The target is a structural protein with the sequence: MRTIPIAAVPNQNLTATIGTNRWTITLKVAVTSMIADVLLNDQPIVLGQRIAVGTPIIPYDYLSLDGNFILLVDGEDLPDWQKFGVSQQLVYVTPDELP

The starting design is a 92-residue minibinder: LKFVLKKLKKIIKLLKKGKYKKARKVAQKTAKRLKKLLKKDPGSKIIIKMYLAFHFAKAPIRGIDQGEDPESVIEEVEKFYDYFYDYIYYDN

In silico complex, binder last:
């Protein structure tokens, strides 16, 4: 499990290289939620995916064979970009790390 | 790591009694304890799985307040309990 550094800003685009895989992740504010775009090696995996606390961002196993991302929240808060890097952290997980 | 089974049982009991906020609080406190253990052993896959299980439990429990079926949430937490029970007592 790896912590992916994220900034406390409403919109960000980040790249993570994990082994031979290059992930591109966009985190965006929508009206009542946060959404994510996830690309693997420049191929779209999910676009406009609503971020739910403690739920893998890629919702289908067949799309996440190379890994997944989860916004982990301390406490009971909903996704809140102002808390990124403090009480809300993005993690990368492999399929064999999932319970 | 036997405390994990105790906390999962506590969450299940609270969910069956309709005490959803208390169940979420137990999950949150347990995840914080596991996060501290994970800092000491960052590569431990079993501690990672336990840590994620309590985070996964928090989201469905919140969903009950939004109309999600409590019985499906209880079943999910019971699956975590059975998985970690087998690991603790059979895999060491």
């Amino acid at each position: 499990m790896r912590t992916i550094p994220i900034a406390a800003v409403p919109n960000q685009n980040l790249t993570a290289t994990i082994g031979t895989n290059r992930w591109t992740i966009t985190l965006k504010v929508a009206v009542t939620s946060m959404i994510a775009d996830v690309l693997l090696n420049d191929q779209p995996i999910v676009l406009g995916q609503r971020i739910a606390v403690g739920t893998p961002i890629i919702p289908y196993d067949y799309l996440s064979l190379d890994g997944n991302f989860i916004l982990l929240v301390d406490g009971e808060d909903l996704p809140d970009w102002q808390k990124f890097g403090v009480s809300q952290q993005l993690v990368y997980v492999t399929p064999d790390e999932l319970p | 790591l036997k405390f994990v089974l105790k906390k999962l049982k506590k969450i299940i009991k609270l969910l069956k009694k309709g005490k959803y906020k208390k169940a979420r609080k137990v999950a949150q406190k347990t995840a914080k304890r596991l996060k501290k253990l994970l800092k000491k052993d960052p590569g431990s896959k079993i501690i990672i799985k336990m840590y994620l299980a309590f985070h996964f439990a928090k989201a469905p429990i919140r969903g009950i307040d939004q109309g999600e079926d409590p019985e499906s949430v209880i079943e999910e937490v019971e699956k975590f309990y059975d998985y970690f029970y087998d690991y603790i007592y059979y895999d060491n």

All structures and outcomes here are computed predictions, not measurements, and real binding may differ.

## Variant 1

Mutating the binder's lysine 45 to arginine and phenylalanine 84 to tyrosine lowers predicted affinity. Arg45 keeps the salt bridge to target Asp96, and Tyr84, like phenylalanine, only grazes target Pro99. The cost may lie nearby: binder Leu52 trades target Leu72 and Leu98 for Ile70, and binder Phe80 leaves Pro99.

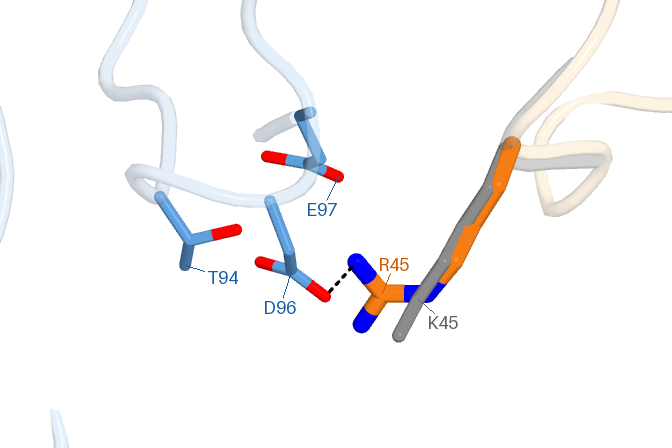
Lysine 45 to arginine near target Asp96 and Glu97, with the old side chain gray, the new one orange and target residues blue. Throughout, dashed lines are the polar contacts of just the one model drawn; the description keeps to bonds found in a majority of the models.

## Variant 2

Lysine 49 to methionine with arginine 62 to leucine leaves predicted affinity about unchanged. Both positions give up hydrogen bonds to the target backbone. Met49 instead lies against target Glu97 and Leu98, and Leu62 against Glu76, so nonpolar contact may offset the loss. The starting design remains the running best.

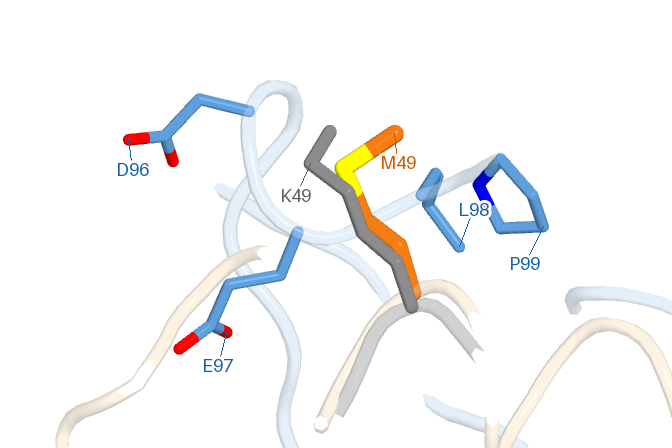
Lysine 49 to methionine beside target residues Asp96 to Pro99.

## Variant 3

With arginine 24 to isoleucine and arginine 62 to methionine, the design outperforms in silico and becomes the running best. The arginines formed a salt bridge and a backbone hydrogen bond with target Glu76; their replacements pack against it. Binder Lys21 takes over the salt bridge, which may let the design gain nonpolar contact while keeping the charge pairing.

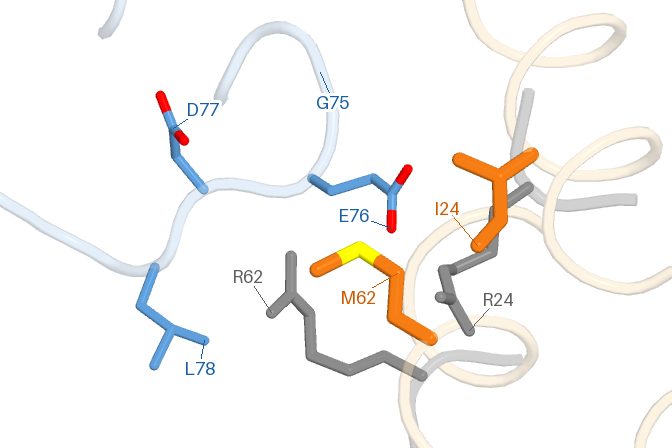
Arginine 24 to isoleucine and arginine 62 to methionine around target Glu76.

## Variant 4

This variant combines glutamine 28 to glutamate, alanine 53 to leucine, lysine 58 to glutamate and alanine 59 to arginine. It is expected to be a much weaker binder, and cannot be placed reliably on the target. Glu58 cannot donate lysine's hydrogen bonds to the backbone of target Val73 and Gly75, and bulkier replacements for the alanines might crowd target Pro99 and Val53.

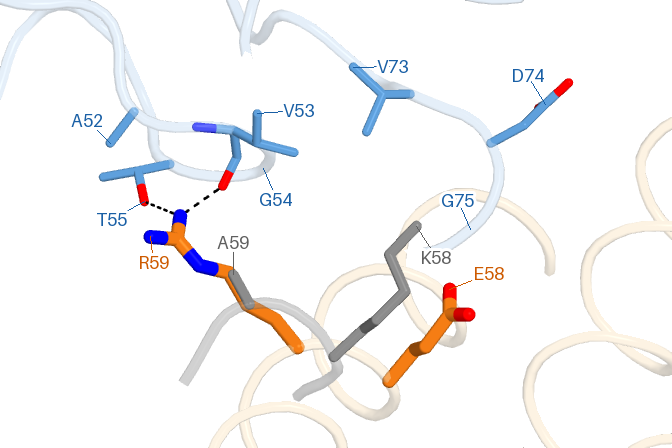
Alanine 59 to arginine and lysine 58 to glutamate near target Val53, Val73 and Gly75.

## Variant 5

Predicted affinity is lower with lysine 21 to proline, leucine 38 to methionine, lysine 49 to isoleucine and phenylalanine 56 to tyrosine. Met38 reaches target Met1, but the salt bridge from position 21 and the backbone hydrogen bonds from position 49 disappear. Tyr56 loses target Ile70, Leu98 and Pro99, perhaps because its hydroxyl suits that nonpolar patch poorly.

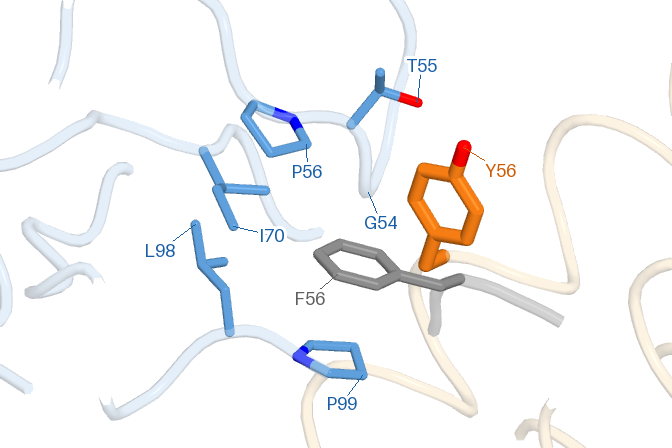
Phenylalanine 56 to tyrosine among target Pro56, Ile70, Leu98 and Pro99.

## Variant 6

Lysine 49 to aspartate plus tyrosine 51 to tryptophan is expected to reduce affinity sharply, and the binding geometry becomes uncertain. Aspartate would bring negative charge toward target Asp96 and Glu97, while tryptophan may be too large for tyrosine's place against target Met1 and Leu72.

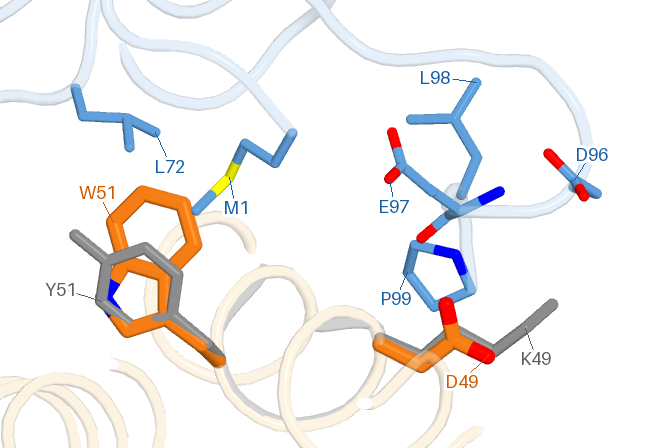
Lysine 49 to aspartate and tyrosine 51 to tryptophan, laid onto the earlier pose near target Met1, Leu72 and Asp96.

## Variant 7

A variant with isoleucine 24 to histidine and lysine 58 to leucine underperforms in silico. His24 still rests on target Glu76, though binder Lys21 loses its salt bridge there. Leu58 has no lasting target contact, suggesting that the backbone carbonyls of target Val73 and Gly75 favor a long hydrogen-bond donor.

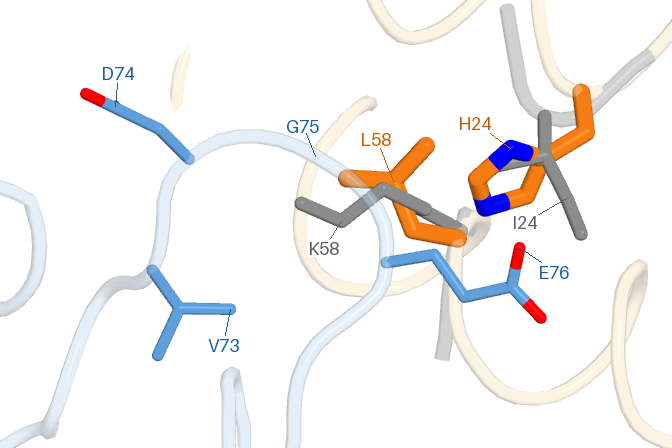
Lysine 58 to leucine and isoleucine 24 to histidine beside target Val73 to Glu76.

## Variant 8

Glutamine 28 to glutamate, lysine 45 to histidine, lysine 49 to arginine and leucine 52 to valine together give much lower predicted affinity. Glu28 loses the hydrogen bond to target Asp74, and His45 the salt bridge to Asp96. Neither Arg49 nor the shorter Val52 holds target Leu98. These losses may add up.

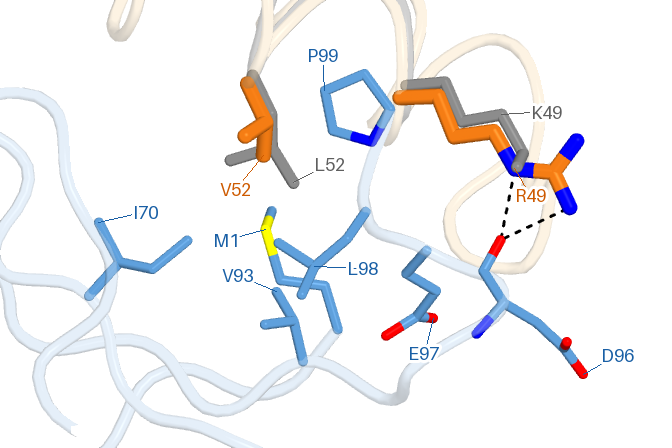
Leucine 52 to valine and lysine 49 to arginine near target Ile70, Leu98 and Pro99.

## Variant 9

Changing glutamine 28 to aspartate and the binder's glutamate 76 to arginine is expected to enhance affinity, and both mutations carry forward. Asp28 stays on target Gly75 but releases Asp74, binder Arg76 makes no consistent target contact, and binder Met62 gains target Asp77. These contacts do not clearly explain the improvement.

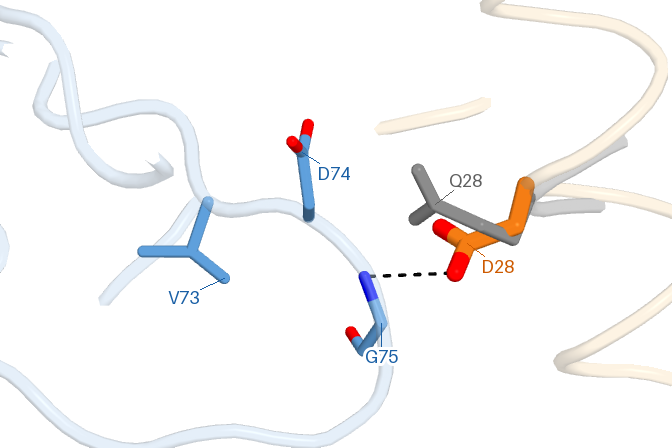
Glutamine 28 to aspartate beside target Asp74 and Gly75.

## Variant 10

Isoleucine 24 to arginine, paired with glycine 63 to alanine, is expected to make a weaker binder. Arg24 regains its salt bridge to target Glu76, but binder Lys21 loses its own, so the charge pairing merely moves. Binder Met62 also leaves target Asp77, while Ala63 stays off the interface.

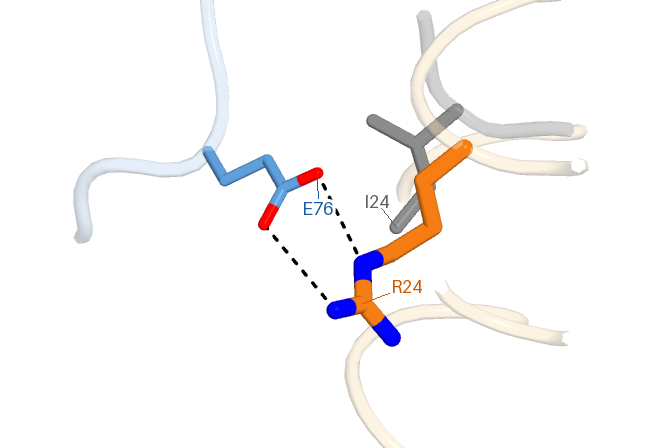
Isoleucine 24 to arginine beside target Glu76.

## Variant 11

With aspartate 28 to glutamate, isoleucine 48 to threonine, lysine 49 to glutamate and phenylalanine 56 to tyrosine, predicted affinity falls steeply. Glu28 sits close to target Asp74 and Glu49 against target Glu97, where like charges probably repel. Thr48 keeps isoleucine's partners, but Tyr56 again loses target Ile70, Leu98 and Pro99.

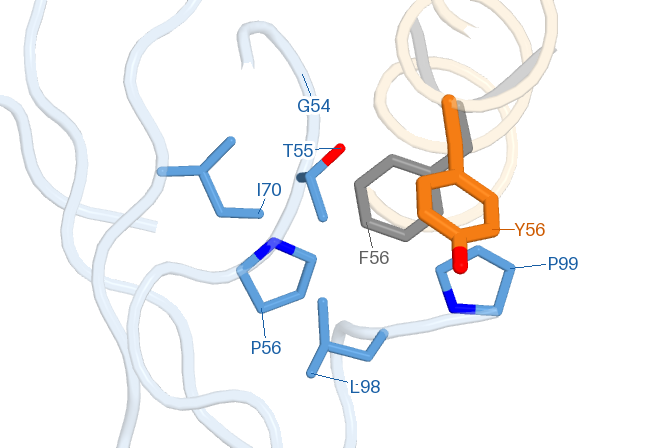
Phenylalanine 56 to tyrosine near target Thr55, Pro56 and Ile70.

## Variant 12

Isoleucine 47 to leucine, phenylalanine 56 to methionine, glycine 63 to alanine and phenylalanine 80 to tyrosine jointly outperform in silico, giving a new running best. Unlike tyrosine, flexible, nonpolar Met56 retains target Leu98 and Pro99. Tyr80 stays on Pro99, while Leu47 and Ala63 lie off the interface. Binder Lys49 regains its backbone hydrogen bonds and Leu52 reaches target Val93, suggesting a better overall fit.

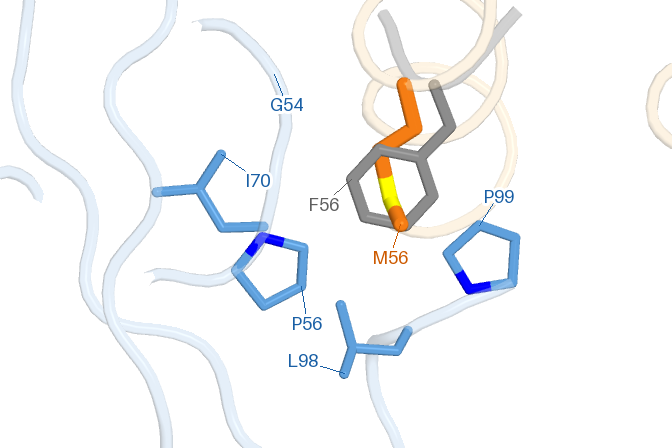
Phenylalanine 56 to methionine among target Pro56, Leu98 and Pro99.

## Variant 13

Aspartate 28 to arginine, isoleucine 48 to valine, alanine 59 to valine and methionine 62 to glutamine yield a design expected to be a far weaker binder. This is despite Arg28 replacing a like-charge approach to target Asp74 with a salt bridge. Val48 keeps its partners, but Gln62 loses target Val53 and Asp77, and Val59 presses against Val53 and Gly54, where room may be limited.

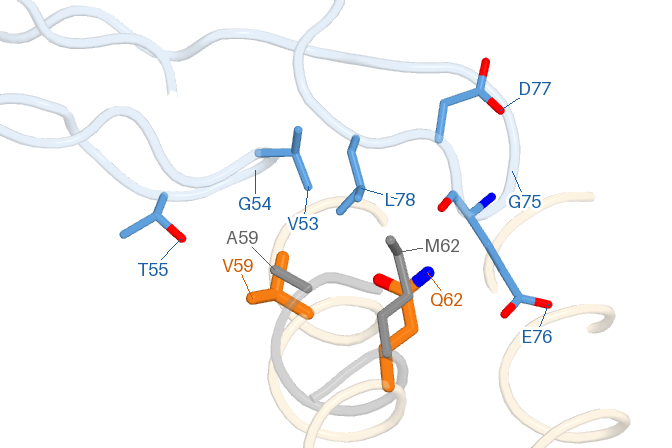
Methionine 62 to glutamine and alanine 59 to valine near target Val53, Gly54 and Glu76.

## Variant 14

Predicted affinity is higher with lysine 21 to aspartate, isoleucine 24 to arginine, proline 60 to lysine and aspartate 91 to tyrosine, and all are kept. The salt bridge to target Glu76 passes from position 21 to Arg24. That also happened in variant 10, so it cannot alone explain the gain. Lys60 and Tyr91 make no stable target contact, but removing proline may steady the binder's third helix.

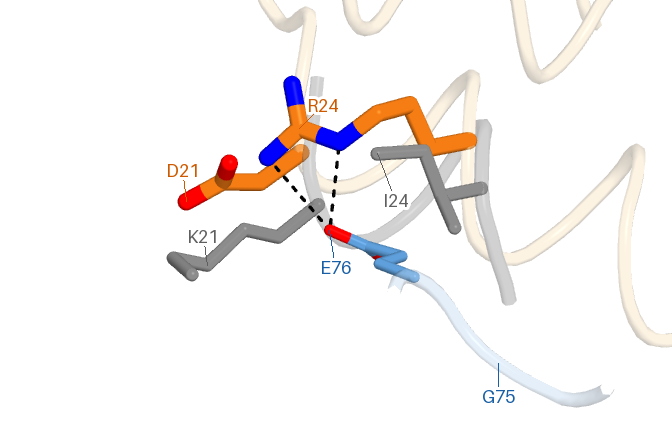
Isoleucine 24 to arginine and lysine 21 to aspartate near target Gly75 and Glu76.

## Variant 15

Lysine 32 to arginine with alanine 59 to glycine performs about the same in silico, and the running best stands. Arg32 only brushes target Asp74, where lysine packed, and Gly59 gives up target Gly54. Binder Leu52 gains target Met1, which may compensate.

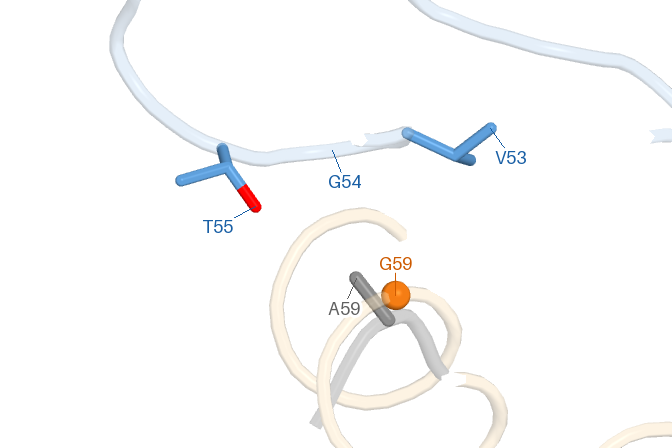
Alanine 59 to glycine beside target Val53, Gly54 and Thr55.

## Variant 16

Mutating lysine 45 to arginine and alanine 59 to glutamate is expected to reduce affinity greatly. Arg45 forms salt bridges with target Asp96 and Glu97, but Glu59 puts a charge against nonpolar target Val53, and binder Met62 loses that residue. Every larger side chain tried at 59 has accompanied a large drop, hinting at a tight space.

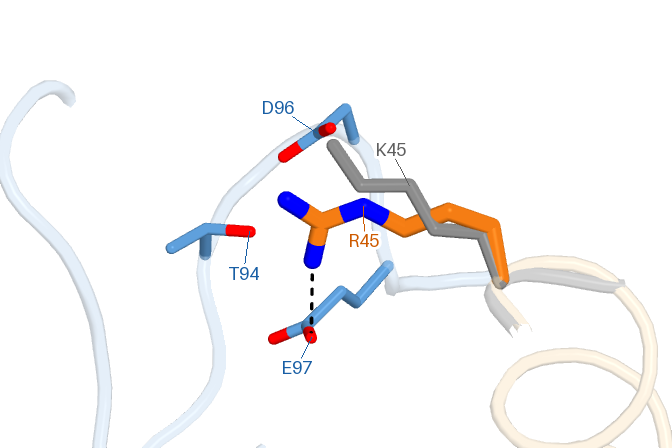
Lysine 45 to arginine beside target Asp96 and Glu97.

## Variant 17

Leucine 38 to tyrosine plus tyrosine 80 to leucine underperforms in silico. Tyr38 gains packing against target Met1, but Leu80 scarcely reaches target Pro99, and binder Leu52 loses it too. An aromatic ring at 80 may cover this proline better.

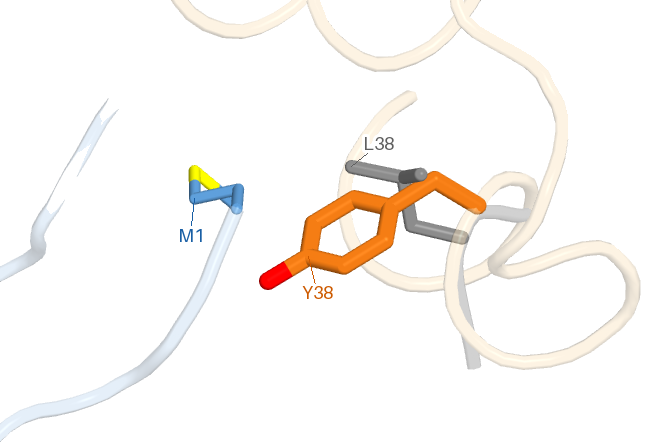
Leucine 38 to tyrosine beside target Met1.

## Variant 18

With aspartate 21 to histidine, aspartate 28 to serine, histidine 55 to asparagine and tyrosine 80 to lysine, predicted affinity is far lower. His21 remains peripheral, and Ser28 keeps the hydrogen bond to target Gly75 but not the packing. Asn55 and Lys80 still meet target Leu72 and Pro99, though probably covering them less well than rings do. Lys80's new hydrogen bond to the Pro99 backbone does not rescue the design.

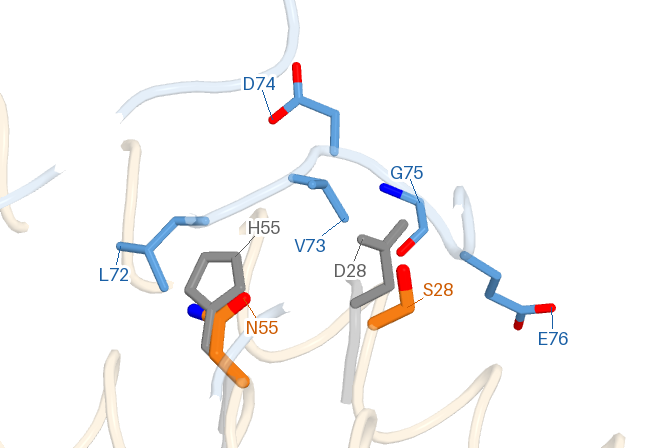
Histidine 55 to asparagine and aspartate 28 to serine near target Leu72 and Gly75.

## What the predictions favor

The best design is variant 14, which builds on variants 3, 9 and 12. It has a confidently modelled interface and is expected to be a much stronger binder than the starting design.

Its sequence is: LKFVLKKLKKIIKLLKKGKYDKARKVADKTAKRLKKLLKKDPGSKILIKMYLAFHMAKAKIMAIDQGEDPESVIERVEKYYDYFYDYIYYYN

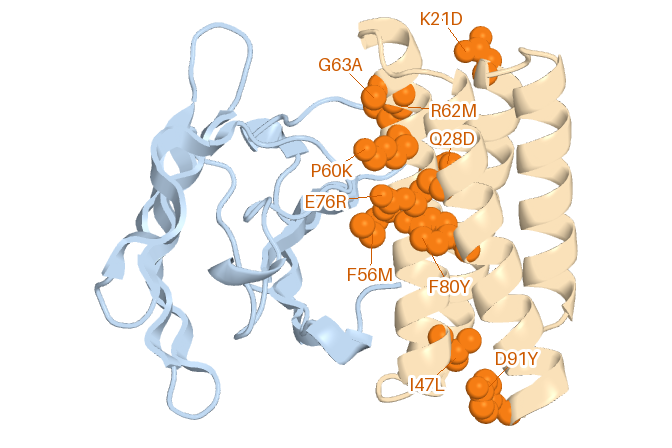
The final complex, with the target pale blue, the binder pale orange and side chains that differ from the start as orange spheres.

Mutations were always tested in groups, so single-position preferences are inferences. The predictions favor a largely nonpolar center on the binder's third helix: Ile48, Tyr51, Leu52, His55 and methionine or phenylalanine at 56, covering target Met1, Pro56, Leu72, Val93 and Pro99. An aromatic residue at 80 adds cover for Pro99, small side chains suit 53 and 59, and Met62 spans target Val53 and Glu76.

At the edges, they favor positive binder residues: Lys45 for target Asp96, Arg24 or Lys21 for target Glu76, and Lys49 and Lys58 as donors to the target backbone. Aspartate at 28, against target Gly75, is the exception.

They disfavor acidic residues at 49 and 58, glutamate at 28, tyrosine at 56 and anything larger than alanine at 59. An added salt bridge alone is no assurance of higher predicted affinity.